Scientist: The surface this nanobody covers is a patch of helices and loops on an archaeal BFD-like [2Fe-2S]-binding domain-containing protein.

The target is MTSTVKVNMRVCDKKCRITATHKENGDLIEIVSDCSKLQKMGEDLKEVSSDDIMDVYHSRIMSPEVRGNVCFECLAVPAVFNAAWLEEGMISKNLARKSGSNSVEFDEL

The starting binder is EVQLVESGGRLVRTGGSLRLSCAASGFTSDIKIMGWFRQAPGKEREVVAAITVPNGLTWHADSVKGRFTISRDNAKNTVYLQMNSLKPEDTAVYYCAAGRTGNIRSSSVDYWGQGTQVTVSS

The predicted pose of the binder on its target:
């Protein structure tokens, strides 16, 4: 089984789809994007372990090797956590459906 | 409401082993993560280990990795902490904890047990 999240970065007009598939003690990760930086990240992040998704300070998701040149403000990096958490049931499917999305909204400009 | 009851804390020698148990009862269907925290005298409560309820993913703090193992009984609403190679610095009250999201930091815990004392002597 799999869980998929979508990222729509309106400022740079790039999109990303992240799919997490459960495996023993972690997830397989697929990143599909029209952003070359996220494509590169996807080549370097084919799987994540429980440590990667439950321990932010030792997570390869946050490492220079995996993030590379991905922009600091890009929502795709936290979206990897969201996809894996959804697949592992750490965010319930019912809660995800009810919520629809998480967002950062420009406000009071 | 959910009730968490810990058991198994006692005095053990340095290098010894001990297994803690935590039984969960009540309306447990929304629990997504369970874990163990500990609090030594004069210190803040800290997370030791966690296990996700749906798929059984585990996490252990660096200070206990390789020595402690969290596990869960599929047929019982019971979580265990197997503690090996115990050190005096492991002396603490150990608390079972549960959360309705996968986030198990102290501020995100929804339910706490009463605690069980573990004392490791020289």
């Amino acid at each position: 089984m799999t869980s998929t999240v979508k990222v729509n970065m309106r400022v740079c007009d790039k999109k990303c789809r992240i799919t997490a598939t459960h495996k023993e003690n972690g997830d397989l990760i697929e990143i599909v994007s029209d952003c070359s930086k996220l494509q590169k990240m996807g080549e370097d992040l084919k799987e994540v372990s429980s440590d990667d998704i439950m321990d932010v300070y030792h997570s390869r998701i946050m490492s220079p090797e995996v993030r590379g040149n991905v922009c600091f403000e890009c929502l795709a990096v936290p979206a990897v956590f969201n996809a894996a958490w959804l697949e592992e049931g750490m965010i319930s499917k019912n809660l995800a459906r009810k919520s629809g999305s998480n967002s950062v909204e420009f406000d009071e400009l | 409401e959910v009730q968490l009851v810990e058991s198994g804390g006692r005095l053990v020698r340095t290098g010894g082993s001990l297994r803690l148990s935590c039984a969960a009862s009540g309306f447990t269907s929304d629990i997504k993560i369970m874990g163990w925290f500990r609090q030594a005298p004069g210190k803040e409560r800290e997370v030791v280990a966690a296990i996700t309820v749906p798929n059984g993913l585990t996490w252990h703090a660096d200070s206990v990795k390789g020595r402690f193992t969290i596990s869960r009984d599929n047929a019982k609403n019971t979580v265990y902490l197997q503690m090996n190679s115990l050190k005096p610095e492991d002396t603490a009250v150990y608390y079972c904890a549960a959360g309705r999201t996968g986030n198990i930091r102290s501020s995100s815990v929804d339910y706490w047990g009463q605690g069980t004392q573990v004392t490791v002597s020289s």

Colleague: Every structure and binding outcome here is a computational prediction, and none comes from an assay. Numbering runs sequentially along each chain, without an antibody scheme. Each round modifies the parent sequence, meaning the best design so far.

Scientist: What does I33A/N55G do?

Colleague: Binder Ile33, in CDR1, grazes target Met54. Binder Asn55, in CDR2, rests against target His22 and Glu88, hydrogen bonding to Glu88 and the Glu87 backbone. Predicted affinity falls, and the parent sequence stays. No reliable pose emerges. Losing those bonds may matter, but the two changes cannot be separated.

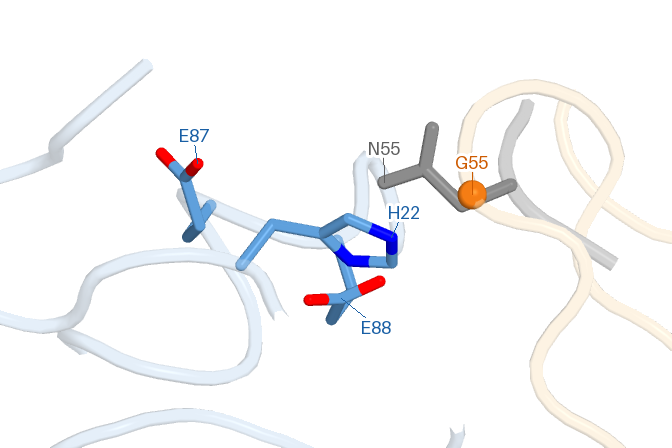
N55G beside target His22, Glu87 and Glu88, with the old side chain gray, the new residue orange and target residues blue. Here and below, any dashes link polar atoms that lie close in one sampled model; the text follows the consensus of the predictions, so the two can differ.

Scientist: And N55G/S106L?

Colleague: This removes the same asparagine along with binder Ser106, a CDR3 residue with no stable target contact. The pair is expected to hurt and is dropped. The binding geometry is again uncertain. Sharing N55G suggests that the missing side chain matters, though neither round isolates it.

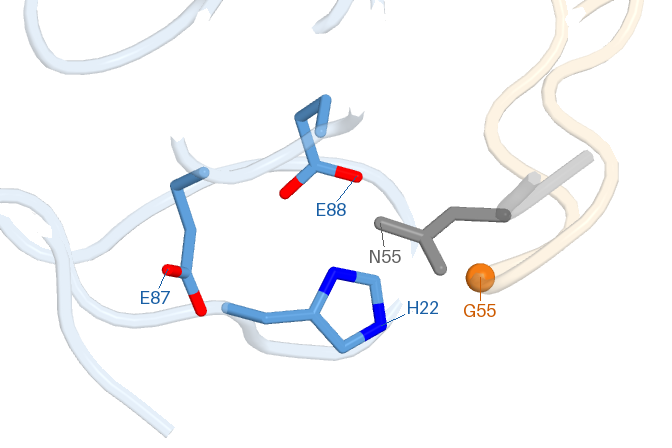
N55G with target His22, Glu87 and Glu88.

Scientist: What about T58F/S106E?

Colleague: Binder Thr58, in CDR2, hydrogen bonds through its backbone to target Ser50, while binder Ser106 has no lasting partner. Predicted affinity rises, and both changes enter the parent sequence. Phe58 keeps that bond, adds a backbone bond to target Asn25 and lies against it. Glu106 finds no steady partner, so the ring is the likelier contributor, though unproven. Elsewhere, binder Trp59 gains a hydrogen bond to target Asp51 and binder Ile104 meets target Met54, while binder Asn55 and Asn103 lose target His22 and Trp85, respectively.

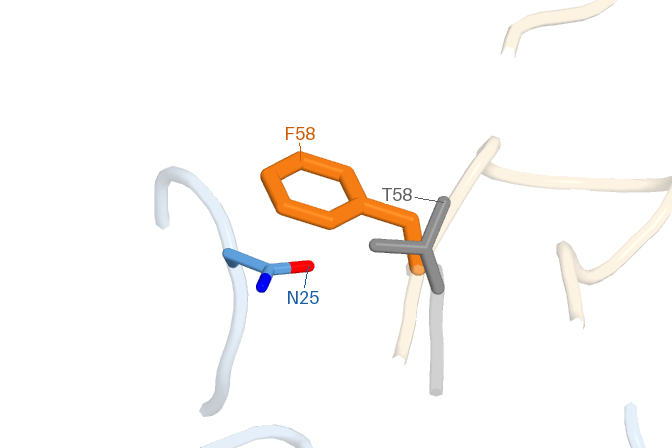
T58F beside target Asn25.

Scientist: How does W59E fare?

Colleague: Binder Trp59, in CDR2, covers target Asp51, Met54 and Asp55, hydrogen bonding to Asp51. Predicted affinity falls sharply, so tryptophan stays. There is no dependable pose, but glutamate plausibly gives up a broad packing surface while bringing negative charge near two aspartates.

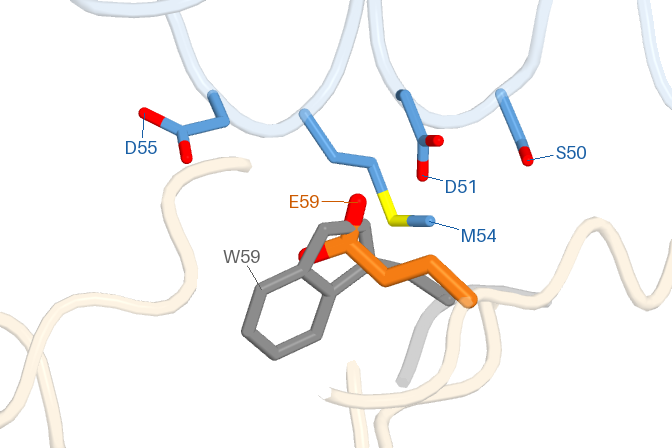
W59E with target Ser50, Asp51, Met54 and Asp55.

Scientist: What happens with G56M?

Colleague: Binder Gly56, in CDR2, only brushes target Asn25. The change is predicted to be strongly deleterious and is discarded. Without a trustworthy pose, contacts cannot explain it. The loop may need a backbone shape that glycine adopts more easily.

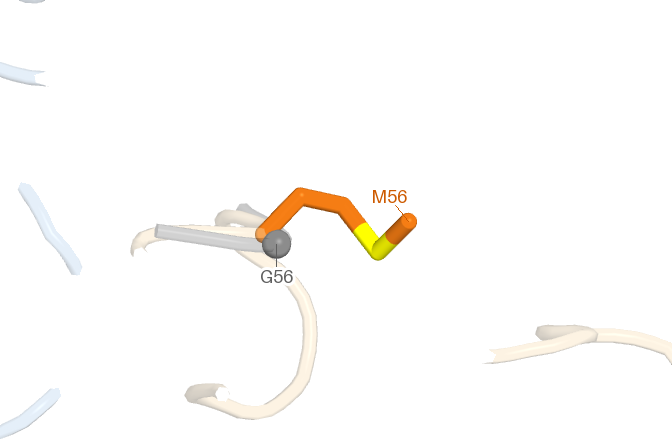
G56M laid onto the earlier design's pose, with no target residue close enough to draw.

Scientist: And F58I/G102E?

Colleague: Binder Phe58 lies against target Asn25, with backbone bonds to it and Ser50. Binder Gly102, in CDR3, lightly contacts target Trp85 and Met90. The pair is expected to hurt badly and is not kept. No clear pose results. Losing the ring, crowding CDR3 with glutamate, or both could be responsible.

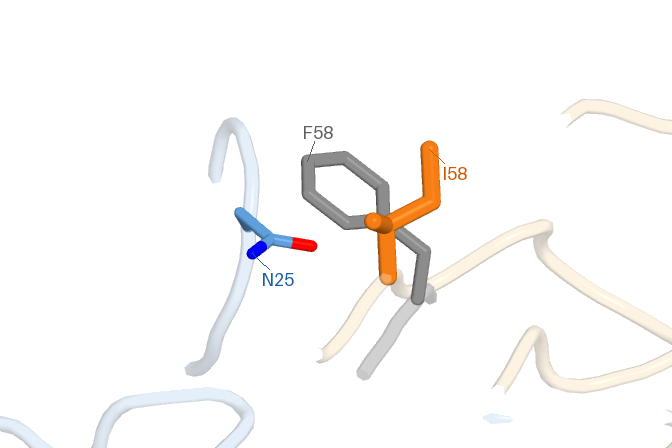
F58I beside target Asn25.

Scientist: What does L57W do?

Colleague: Binder Leu57, in CDR2, nestles among target Asn25, Ser50, Ile53, Met54 and Glu88. Predicted affinity falls steeply, and leucine remains. The variant cannot be placed with confidence, perhaps because tryptophan is too bulky for this site.

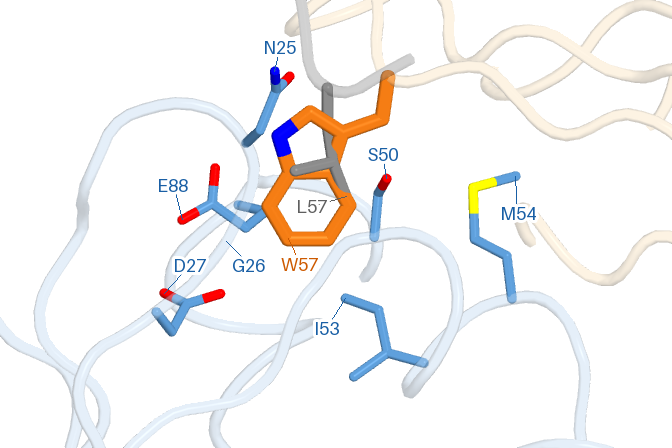
L57W among target Asn25, Ser50, Ile53, Met54 and Glu88.

Scientist: How about F58M?

Colleague: This replaces the binder ring lying against target Asn25. It is predicted to be deleterious, so Phe58 stays. Methionine keeps both backbone bonds but loses the Asn25 packing, although binder Asn55 regains target His22. A flat ring apparently offers something beyond those bonds.

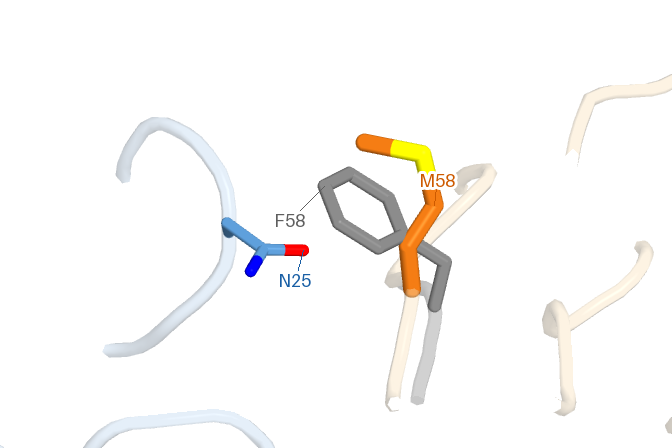
F58M beside target Asn25.

Scientist: What comes of R105Y?

Colleague: Binder Arg105, in CDR3, leans on target Tyr57 and hydrogen bonds to it. The change is expected to help and joins the parent sequence. Tyr105 sits against target Asp55 and Tyr57, hydrogen bonding to Asp55 and the backbones of Val56 and Tyr57. Binder Ile33 also settles against target Met54. A rigid ring with a hydroxyl probably fits this target loop better than a flexible, charged chain.

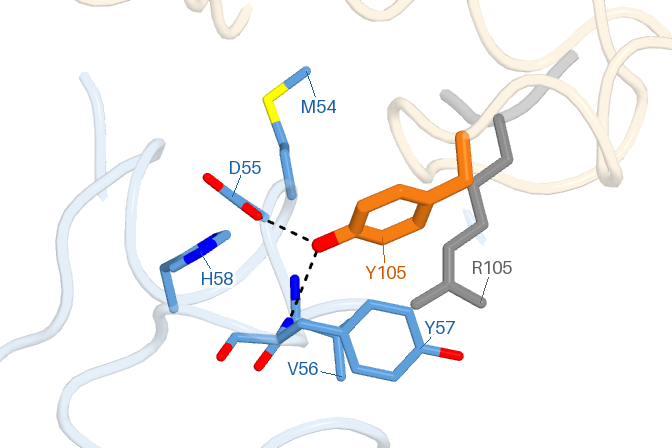
R105Y with target Asp55, Val56 and Tyr57.

Scientist: And L57D?

Colleague: Binder Leu57 touches the nonpolar target residues Ile53 and Met54, as well as Asn25, Ser50 and Glu88. Predicted affinity falls a long way, leaving the parent sequence unchanged. No convincing pose appears. Aspartate would likely sacrifice hydrophobic contact and repel target Glu88.

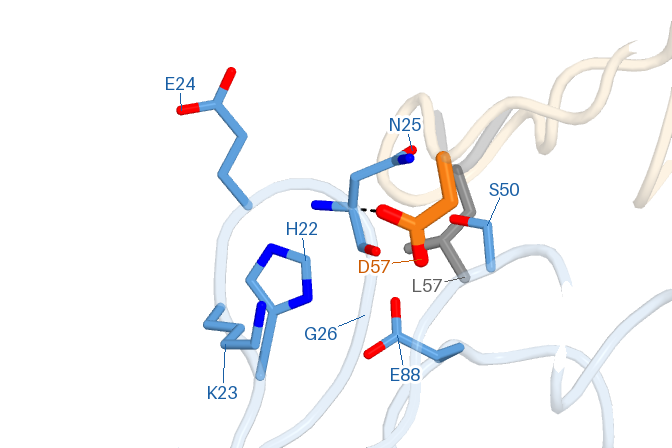
L57D near target His22, Asn25, Ser50 and Glu88.

Scientist: What about L57N?

Colleague: The same leucine, with the same neighbors, becomes an uncharged amide. This is expected to hurt greatly and is set aside. Binder Asn57 hydrogen bonds to target Ser50, Glu88 and the Gly26 backbone, but no longer packs against Asn25, Ile53 or Met54. Binder Phe58 and Trp59 also lose their bonds to target Ser50 and Asp51, respectively. New polar bonds seem unable to replace a snug hydrophobic fit.

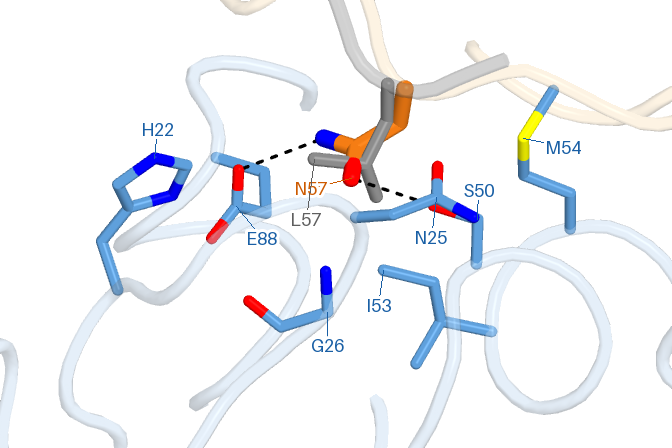
L57N among target Gly26, Ser50, Ile53, Met54 and Glu88.

Scientist: How does P54D/N55T turn out?

Colleague: In CDR2, binder Pro54 rests on target Gly89, and binder Asn55 bonds to target Glu88 and the Glu87 backbone. The pair is predicted to be beneficial, and both are carried forward. Asp54 keeps the Gly89 contact. Thr55 gives up the Glu87 bond but retains Glu88 and touches target His22. Binder Lys32 now meets target Ser92, and binder Gly102 forms a backbone bond with target Met90, while binder Thr52 and Tyr105 lose packing against target Met54 and Asp55, respectively. The loops may sit more favorably, but neither change can take sole credit.

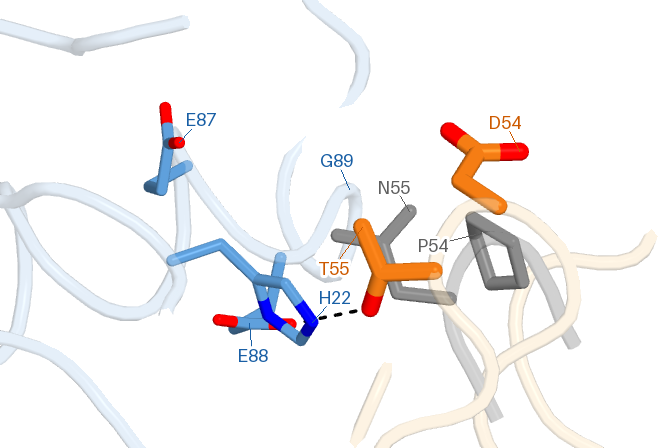
P54D/N55T with target His22, Glu87, Glu88 and Gly89.

Scientist: And D54S/Y105K?

Colleague: Binder Asp54 contacts target Gly89, while binder Tyr105 lies against target Tyr57 and bonds to the Val56 backbone. Predicted affinity falls markedly, so neither change is kept. Ser54 only skims target Glu88 and Gly89, Lys105 makes no persistent contact, and binder Ile104 loses target Asp55. Removing the tyrosine could explain much of this, though serine may contribute.

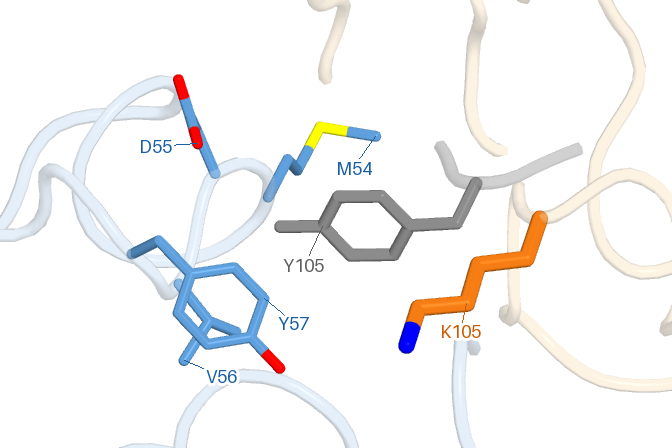
Y105K with target Met54, Asp55, Val56 and Tyr57.

Scientist: What does F58H do?

Colleague: Binder Phe58 still rests on target Asn25, with backbone bonds to it and Ser50. The change is predicted to be neutral, and the parent sequence keeps phenylalanine. Histidine preserves those contacts and adds a hydrogen bond to Asn25. Alongside the methionine result, this suggests that ring packing counts for more than the extra bond.

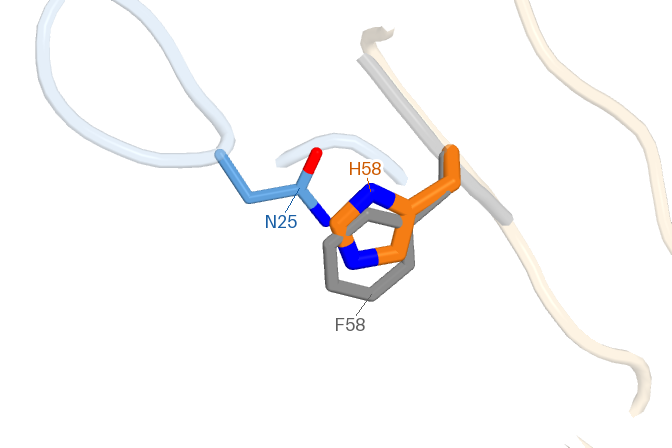
F58H beside target Asn25.

Scientist: What happens with K32L?

Colleague: Binder Lys32, in CDR1, touches target Ser92. Predicted affinity rises, and the change is adopted. Leu32 lies against target Ile91 instead, and binder Asp54 gains a salt bridge to target Lys93. Pairing two hydrophobic side chains probably helps, and removing a positive charge may ease the approach of Lys93.

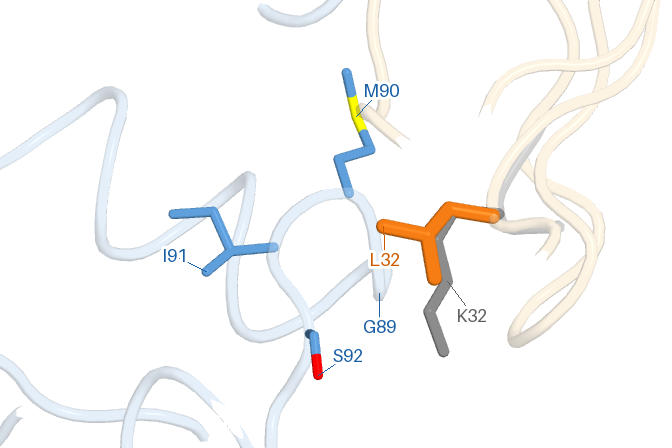
K32L with target Gly89, Met90, Ile91 and Ser92.

Scientist: And L57W on this parent sequence?

Colleague: Binder Leu57 still sits among target Asn25, Ser50, Ile53, Met54 and Glu88. The change is predicted to be highly deleterious and is rejected. Tryptophan reaches target Gly26 but loses Met54. Binder Asp54 loses target Gly89 and Lys93, and binder Phe58 loses its backbone bond to target Asn25, although binder Tyr105 gains packing against target Val56. The larger ring seems to push CDR2 out of place.

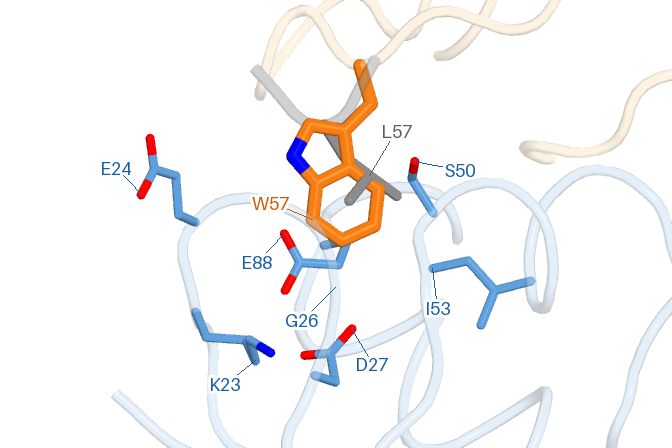
L57W among target Gly26, Ser50, Ile53 and Glu88.

Scientist: Which design is best overall?

Colleague: The one carrying K32L/P54D/N55T/T58F/R105Y/S106E. Its predicted affinity is far above the starting binder's, and its interface is modelled with confidence.

Its sequence is EVQLVESGGRLVRTGGSLRLSCAASGFTSDILIMGWFRQAPGKEREVVAAITVDTGLFWHADSVKGRFTISRDNAKNTVYLQMNSLKPEDTAVYYCAAGRTGNIYESSVDYWGQGTQVTVSS

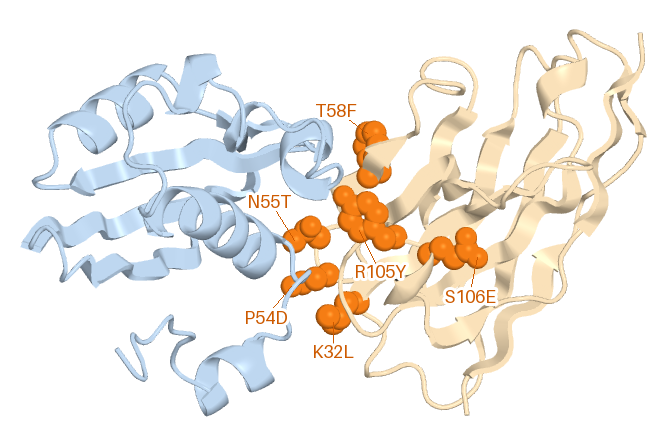
The whole final complex, with the target pale blue, the binder pale orange and side chains that differ from the start as orange spheres.

Scientist: So what does this target want from a binder?

Colleague: The predictions favor an interface centered on CDR2. Binder position 57 suits leucine, a medium-sized hydrophobic side chain reaching target Ile53 and Met54. Position 58 suits a flat ring, phenylalanine or histidine, against target Asn25. Binder Trp59 covers target Asp51, Met54 and Asp55, with framework Lys65 forming a salt bridge to Asp51. Binder Asp54 and Thr55 are favored as a pair, engaging target Lys93 and Glu88, respectively.

Around that center, the predictions favor a hydrophobic residue at binder position 32 against target Ile91, and tyrosine at 105 against target Val56 and Tyr57. They disfavor bulky or polar replacements at binder position 57, glutamate at 59, and methionine at 56 or 58. Glycine at 55, glutamate at 102 and lysine at 105 also look best avoided, though that evidence comes only from paired changes.